# An antibody Fv against a Pseudomonas winged helix-turn-helix protein

The target is a winged helix-turn-helix domain-containing protein from Pseudomonas, possibly just one domain of it. The site combines a helical face with loop residues, mostly in the C-terminal tail.

Target sequence: MPVPTYDQFIEPILRFLAAHPEGAIAGEAHEAAAVTLGLSEAQRQETISSGQATYKSRSGWAHDRVRSMNPTF

Starting Fv: VH: QVQLQQPGAELVKPGTSMKLSCKASGYTFTSNNMHWVKQRPGQGLEWIGMISLGSGATKYNENFKSKATLTVDKSSSTAYMQFSSLTSEDSAVYYCVRPADLLSLLYGQFDYWGQGTTLTVSS VL: DIVLTQSPASLAVSLGQRATISCRASESDPFGEFNGLHWYQQKPGQPPKLLIFRASKLQSGIPVRFSGSGSRTDFTLTINPVEADDVATYYCHQYFGNPPTFGSGTKLEIK

The two are predicted to dock like this:
Amino acid sequence: MPVPTYDQFIEPILRFLAAHPEGAIAGEAHEAAAVTLGLSEAQRQETISSGQATYKSRSGWAHDRVRSMNPTF
Amino acid sequence: QVQLQQPGAELVKPGTSMKLSCKASGYTFTSNNMHWVKQRPGQGLEWIGMISLGSGATKYNENFKSKATLTVDKSSSTAYMQFSSLTSEDSAVYYCVRPADLLSLLYGQFDYWGQGTTLTVSS
Amino acid sequence: DIVLTQSPASLAVSLGQRATISCRASESDPFGEFNGLHWYQQKPGQPPKLLIFRASKLQSGIPVRFSGSGSRTDFTLTINPVEADDVATYYCHQYFGNPPTFGSGTKLEIK
Repeated sequence: MPVPTYDQFIEPILRFLAAHPEGAIAGEAHEAAAVTLGLSEAQRQETISSGQATYKSRSGWAHDRVRSMNPTF
Repeated sequence: QVQLQQPGAELVKPGTSMKLSCKASGYTFTSNNMHWVKQRPGQGLEWIGMISLGSGATKYNENFKSKATLTVDKSSSTAYMQFSSLTSEDSAVYYCVRPADLLSLLYGQFDYWGQGTTLTVSS
Repeated sequence: DIVLTQSPASLAVSLGQRATISCRASESDPFGEFNGLHWYQQKPGQPPKLLIFRASKLQSGIPVRFSGSGSRTDFTLTINPVEADDVATYYCHQYFGNPPTFGSGTKLEIK
């Protein structure tokens, strides 16, 4: 099973941020999204060419998109 | 039941300032935004900006940044848009607009619209 | 600003026929496949009403004869079959660029 696409991380990220109005560390939001999407250990170990975990890269893009569209996050 | 109440019409003279109101009822979550949209007669729709109903944080269309100021009074569930120095170009219908849920907020789906305030700036 | 070019500006369609309205964006979403493109119906003296959201999803309470399609820069609203109640102006709306913008509108009439 491939790592979920960037757009599939958007809703889990959004829901996490909405539940944490006090602010959240980026890693916590990305990990919460991985849990919500049910990522396997193999999916978590997949990397992009830079060596970054693919799921962290994609959830980071989703996080940036959510913040750019919504001033409350 | 979500409702956005706006005054129906306002008539004002050029050069004055004025504050339009939008009273929300049926408000469902603190992270939601209120958007404002302008429509001139026979013209399209223009997005003015948005304000977080929870934090008061704002984002403006650059074309309106010197014209409009968005505020919210949480105790009365009322959003406001204040104009600086009105001109005839400000004559339009002004809508307040609210997303229905978190996904609507994210994707900018404008689910709930007020009936609009018709602002006439005339000497 | 992202310009949404709607075509045609107006159209007249016989009852029971298909109406097709095009919306072309001058830019696509820089973050990929984020479909923040919506369609609204507006009748005289009323606010716009959401019909289709995220390019193709039907809003609750809207008849299935309304449909949307497209991605990236090219989007279409289809009304099939057209009914008398559909006389209105239709707007596309993008939220994937900053600022959000609306198309110039398409007026639908019955001929």

All structures are computed, and every effect on binding is a judgement drawn from a model's rating of the interface, not a measurement.

Numbering is sequential along each chain. Binder residues are marked VH or VL, and unmarked residues are the target's. Each variant is built on and compared with the incumbent, the best design so far.

## CDR-H2 and CDR-L3

Problem: VH S55 grazes T72, and VL G97 has no steady contact. What do VH S55->N and VL G97->K do?

Solution: The variant is predicted to bind more tightly and becomes the incumbent. VH N55 hydrogen-bonds to the backbones of P21 and T72, while VL K97 only brushes M69. The longer amide plausibly bridges two target loops, though neither swap is tested alone.

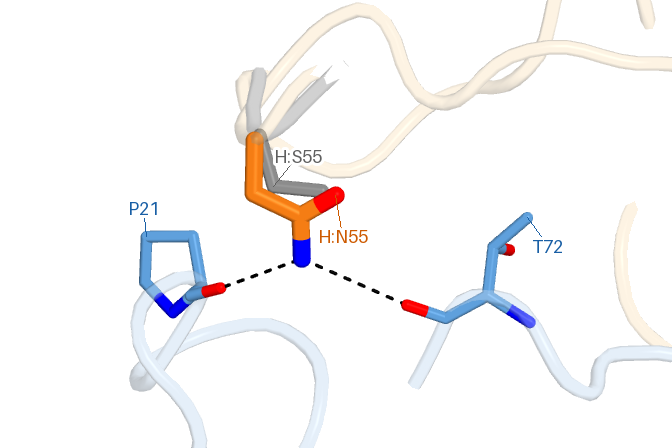
VH S55->N near P21 and T72, with the old side chain gray, the new one orange and target residues blue. Throughout, dashed lines are the polar contacts of just the one model drawn; the description keeps to bonds found in a majority of the models.

Problem: VL Y95 packs against M69 and hydrogen-bonds to its backbone. How does VL Y95->W fare?

Solution: It is expected to be a weaker binder and is dropped. Tryptophan keeps the packing but loses the bond, and VH N55 lets go of the P21 backbone. The larger ring may shift the pose.

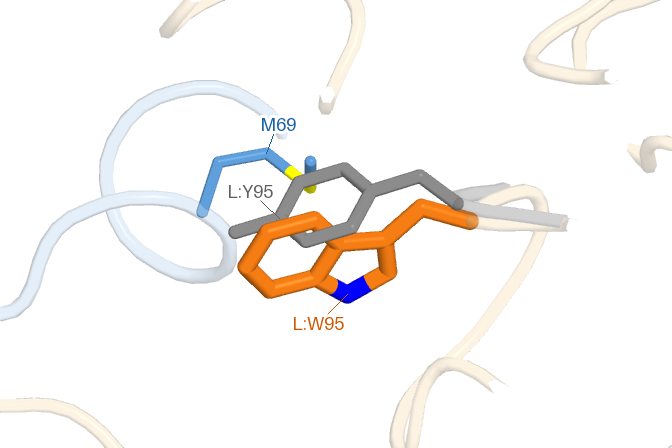
VL Y95->W beside M69.

Problem: VH A57 rests against T72. What follows from VH A57->K?

Solution: The model rates binding more likely, so the lysine is carried forward. It also rests against T72, and VH N33 gains a hydrogen bond to N70. The benefit may be indirect, since the lysine adds no new partner.

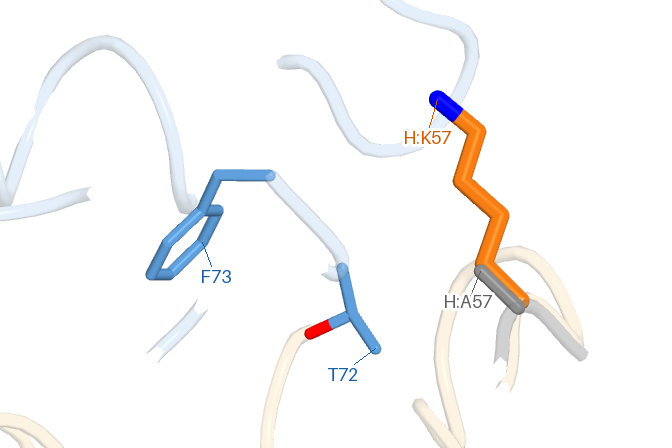
VH A57->K with T72 and F73.

## CDR-H3, CDR-H1 and CDR-L3

Problem: VH L102 lies against L14, R15 and A18, and VH Y107 skims R65. What happens with VH L102->N and VH Y107->F?

Solution: Predicted binding is far weaker, and the incumbent stays. The model cannot place this variant reliably, so its contacts are unknown. A polar amide may suit that largely nonpolar patch poorly, but the lost tyrosine hydroxyl could also matter.

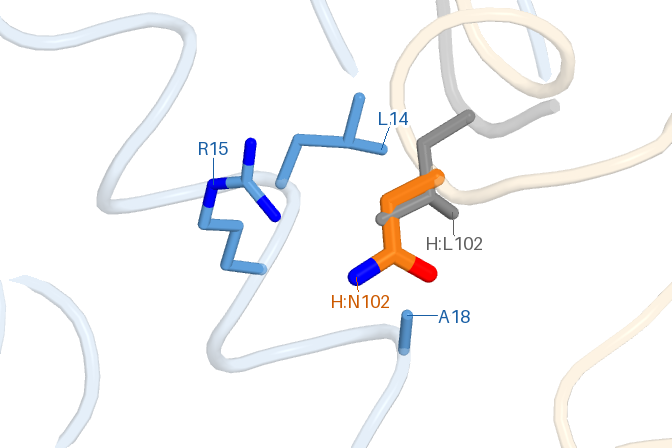
VH L102->N with L14, R15 and A18.

Problem: VH S31 touches A18 and VL N98 touches M69, and they hydrogen-bond to the A18 and S68 backbones, respectively. What about VH S31->N with VL N98->D?

Solution: This pair is much less likely to bind, by the model, and is discarded. VH N31 meets F73 instead, VL D98 hardly reaches S68, and both bonds vanish. Aspartate cannot donate a hydrogen bond as asparagine can, which may be part of the cost.

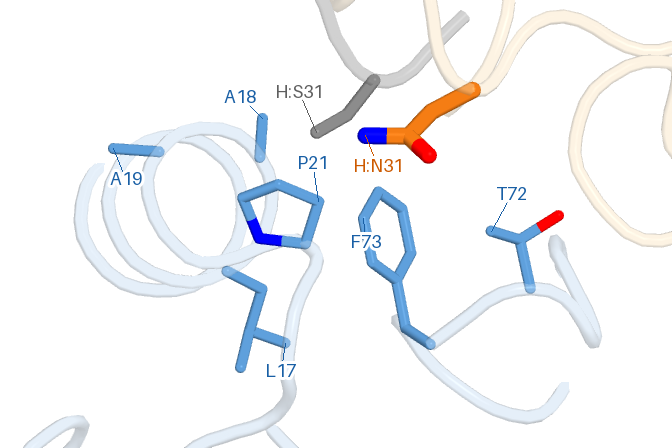
VH S31->N near A18, P21 and F73.

Problem: VH N33 hydrogen-bonds to N70 and T72, and VL K97 brushes M69. What comes of VH N33->Y and VL K97->G?

Solution: A much weaker binder is expected, so neither swap is kept. VH Y33 only skims N70, T72 and F73, and the restored glycine has no steady partner. The ring is probably too bulky to reproduce the amide's bonds.

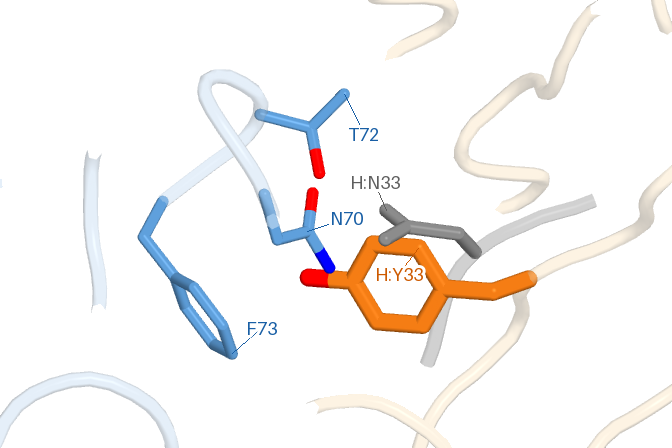
VH N33->Y with N70, T72 and F73.

Problem: VH L106 packs against L14 and V66, its backbone bonding to N70. VL Y95 lies against M69 and bonds to both its backbone and N70. How do VH L106->W and VL Y95->R perform?

Solution: The variant is predicted to bind far more weakly and is set aside. VH W106 spreads across I10, L14, R65 and V66, and VL R95 holds on to M69, but both N70 bonds disappear. Broader packing apparently does not make up for them.

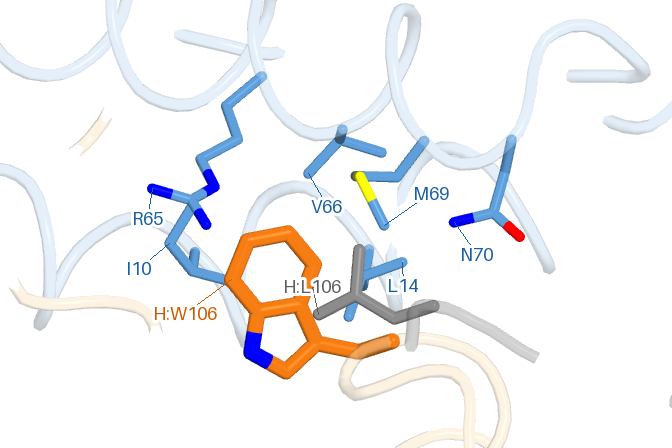
VH L106->W among I10, L14, R65 and V66.

Problem: VH S31 touches A18 and bonds to its backbone, while VL Y95 engages M69 and N70. What is the effect of VH S31->M with VL Y95->L?

Solution: The model makes binding much less likely, and the incumbent stands. VH M31 reaches A18, P21 and F73, while VL L95 scarcely meets M69. Both positions lose their hydroxyls and their hydrogen bonds, a plausible cause.

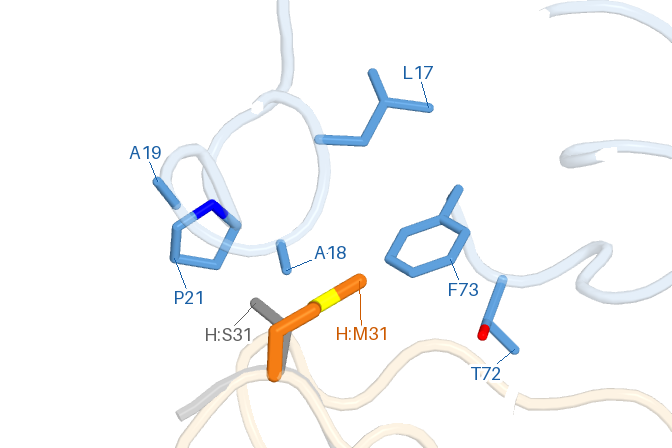
VH S31->M near A18, P21 and F73.

Problem: VH L103 just reaches L14, as VL K97 does M69. Where do VH L103->A and VL K97->R lead?

Solution: They give a far weaker predicted binder and are not retained. Neither new residue makes steady contact, VL Y95 loses its N70 bond, and VL E33 comes near the like-charged D7. The old contacts are too faint to explain so large a drop directly.

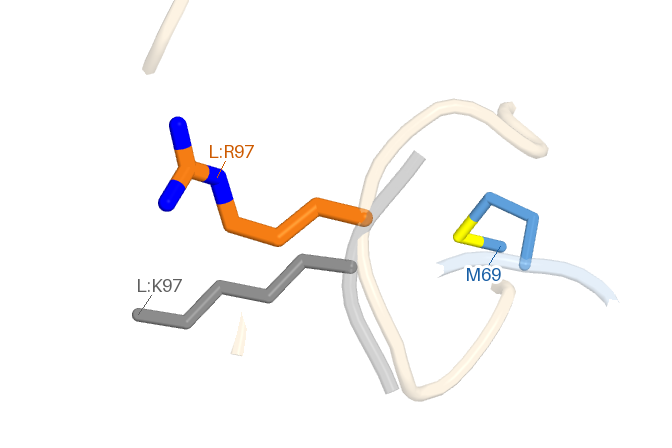
VL K97->R near M69.

## The target's tail and helical face

Problem: VH S52 sits against T72, and VH L103 grazes L14. What do VH S52->N and VH L103->M bring?

Solution: This variant is expected to be a stronger binder and takes over as incumbent. VH N52 bonds to the T72 backbone and packs against T72 and F73, while VH M103 lies against E11. Both seem to reach the target better, so the credit cannot be divided.

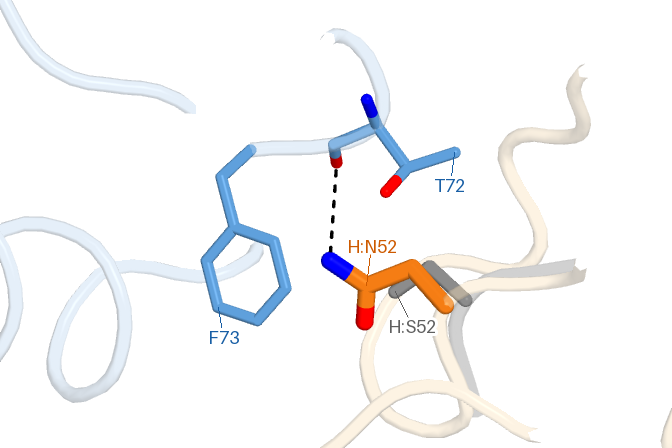
VH S52->N with T72 and F73.

Problem: VH N33 bonds to N70 and T72 and touches F73, while VH M50 covers P71 and T72. How do VH N33->I and VH M50->H compare?

Solution: The pair is predicted to bind more weakly and is left behind. VH I33 keeps only F73, and VH H50 bonds to T72 but gives up P71. One new bond probably cannot replace the asparagine's hold on the tail.

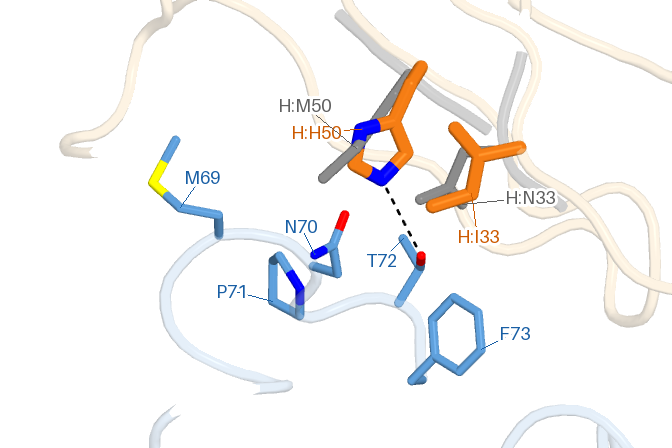
VH N33->I and VH M50->H along the tail from M69 to F73.

Problem: VH N55 touches P21 and bonds to the P21 and T72 backbones, while VH L106 contacts I10 and V66. What results from VH N55->V and VH L106->F?

Solution: Binding is less likely, by the model, so the incumbent remains. VH V55 still touches P21 but has no side-chain group for hydrogen bonding. VH F106 adds R65 and M69, which seemingly fails to compensate.

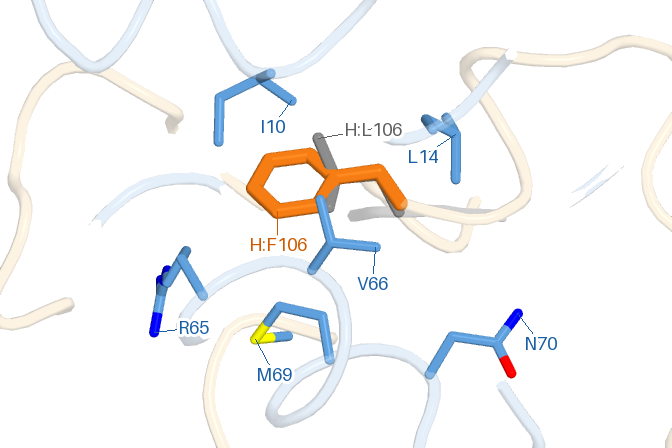
VH L106->F among I10, R65, V66 and M69.

Problem: VH N52 bonds to the T72 backbone and packs against T72 and F73, while VH G54 skims P21. What happens with VH N52->D and VH G54->A?

Solution: Much weaker binding is predicted, and both swaps are dropped. VH D52 only grazes T72, VH A54 has no steady contact, and VH N33 loses its grip on the tail. Replacing a donor with a negative charge may undo this network, or alanine may strain the loop.

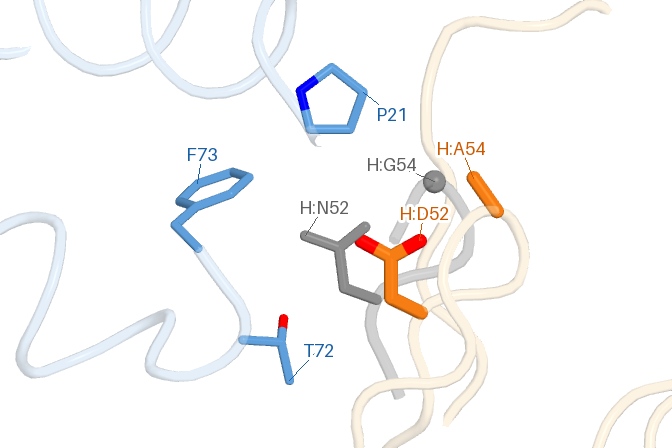
VH N52->D and VH G54->A near P21, T72 and F73.

Problem: VH M50 covers P71 and T72, and VL P100 rests against M69. How does VH M50->H fare alongside VL P100->M?

Solution: The variant is expected to be a far weaker binder and is not adopted. VH H50 makes only glancing contact with the tail, and VL M100 makes no lasting contact. Proline's rigidity may help shape CDR-L3, though the histidine could share the blame.

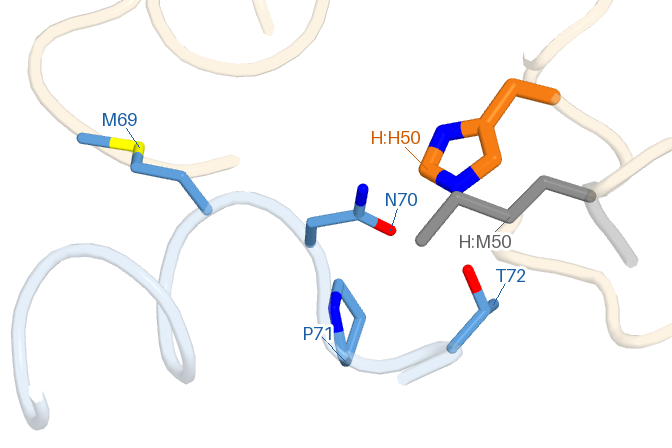
VH M50->H beside N70, P71 and T72.

Problem: VH L106 contacts I10 and V66, and VL F96 brushes M69. What about VH L106->F with VL F96->G?

Solution: By the model, this pair is much less likely to bind, leaving the incumbent in place. VH F106 adds L14 and R65, VL G96 still brushes M69, and VH N52 loses its packing against the tail. The larger ring or a looser CDR-L3 may displace the target.

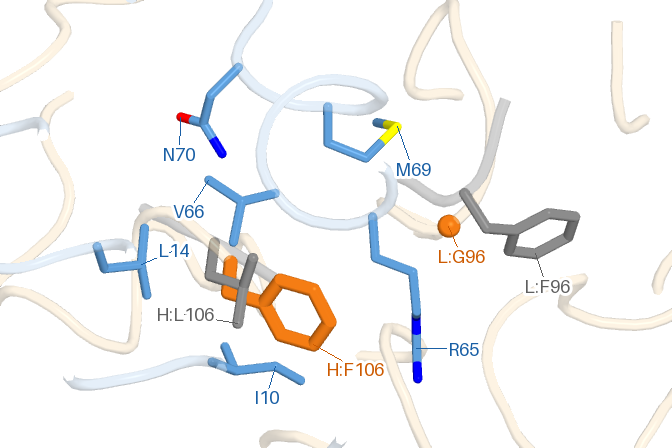
VH L106->F and VL F96->G near I10, L14, R65, V66 and M69.

## What the target wants

The best design carries VH S52->N, VH S55->N, VH A57->K, VH L103->M and VL G97->K. It is predicted to bind far more tightly than the start, with moderate confidence in the modelled interface.

Final Fv: VH: QVQLQQPGAELVKPGTSMKLSCKASGYTFTSNNMHWVKQRPGQGLEWIGMINLGNGKTKYNENFKSKATLTVDKSSSTAYMQFSSLTSEDSAVYYCVRPADLMSLLYGQFDYWGQGTTLTVSS VL: DIVLTQSPASLAVSLGQRATISCRASESDPFGEFNGLHWYQQKPGQPPKLLIFRASKLQSGIPVRFSGSGSRTDFTLTINPVEADDVATYYCHQYFKNPPTFGSGTKLEIK

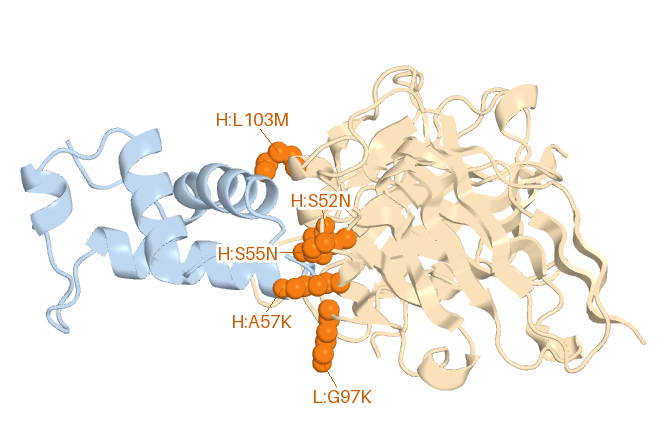
The final complex, with the target pale blue, the binder pale orange and the changed side chains as orange spheres.

The predictions favor a hydrogen-bond network around the tail, much of it directed at the backbone. Asparagines at VH 33, 52 and 55 engage N70, T72 and P21, while VL Y95 and VL N98 hold S68 through N70. VH M50 and VH K57 supply packing beside them.

On the helical face, the predictions favor medium-sized aliphatic side chains: VH L102 against L14, R15 and A18, VH M103 against E11, and VH L106 against I10 and V66.

They argue against aspartate or nonpolar replacements for the bonding asparagines, replacing VL Y95, histidine at VH 50 and aromatic bulk at VH 106. Most of these lessons come from paired swaps and remain tentative, as only VH A57->K and VL Y95->W are tested alone.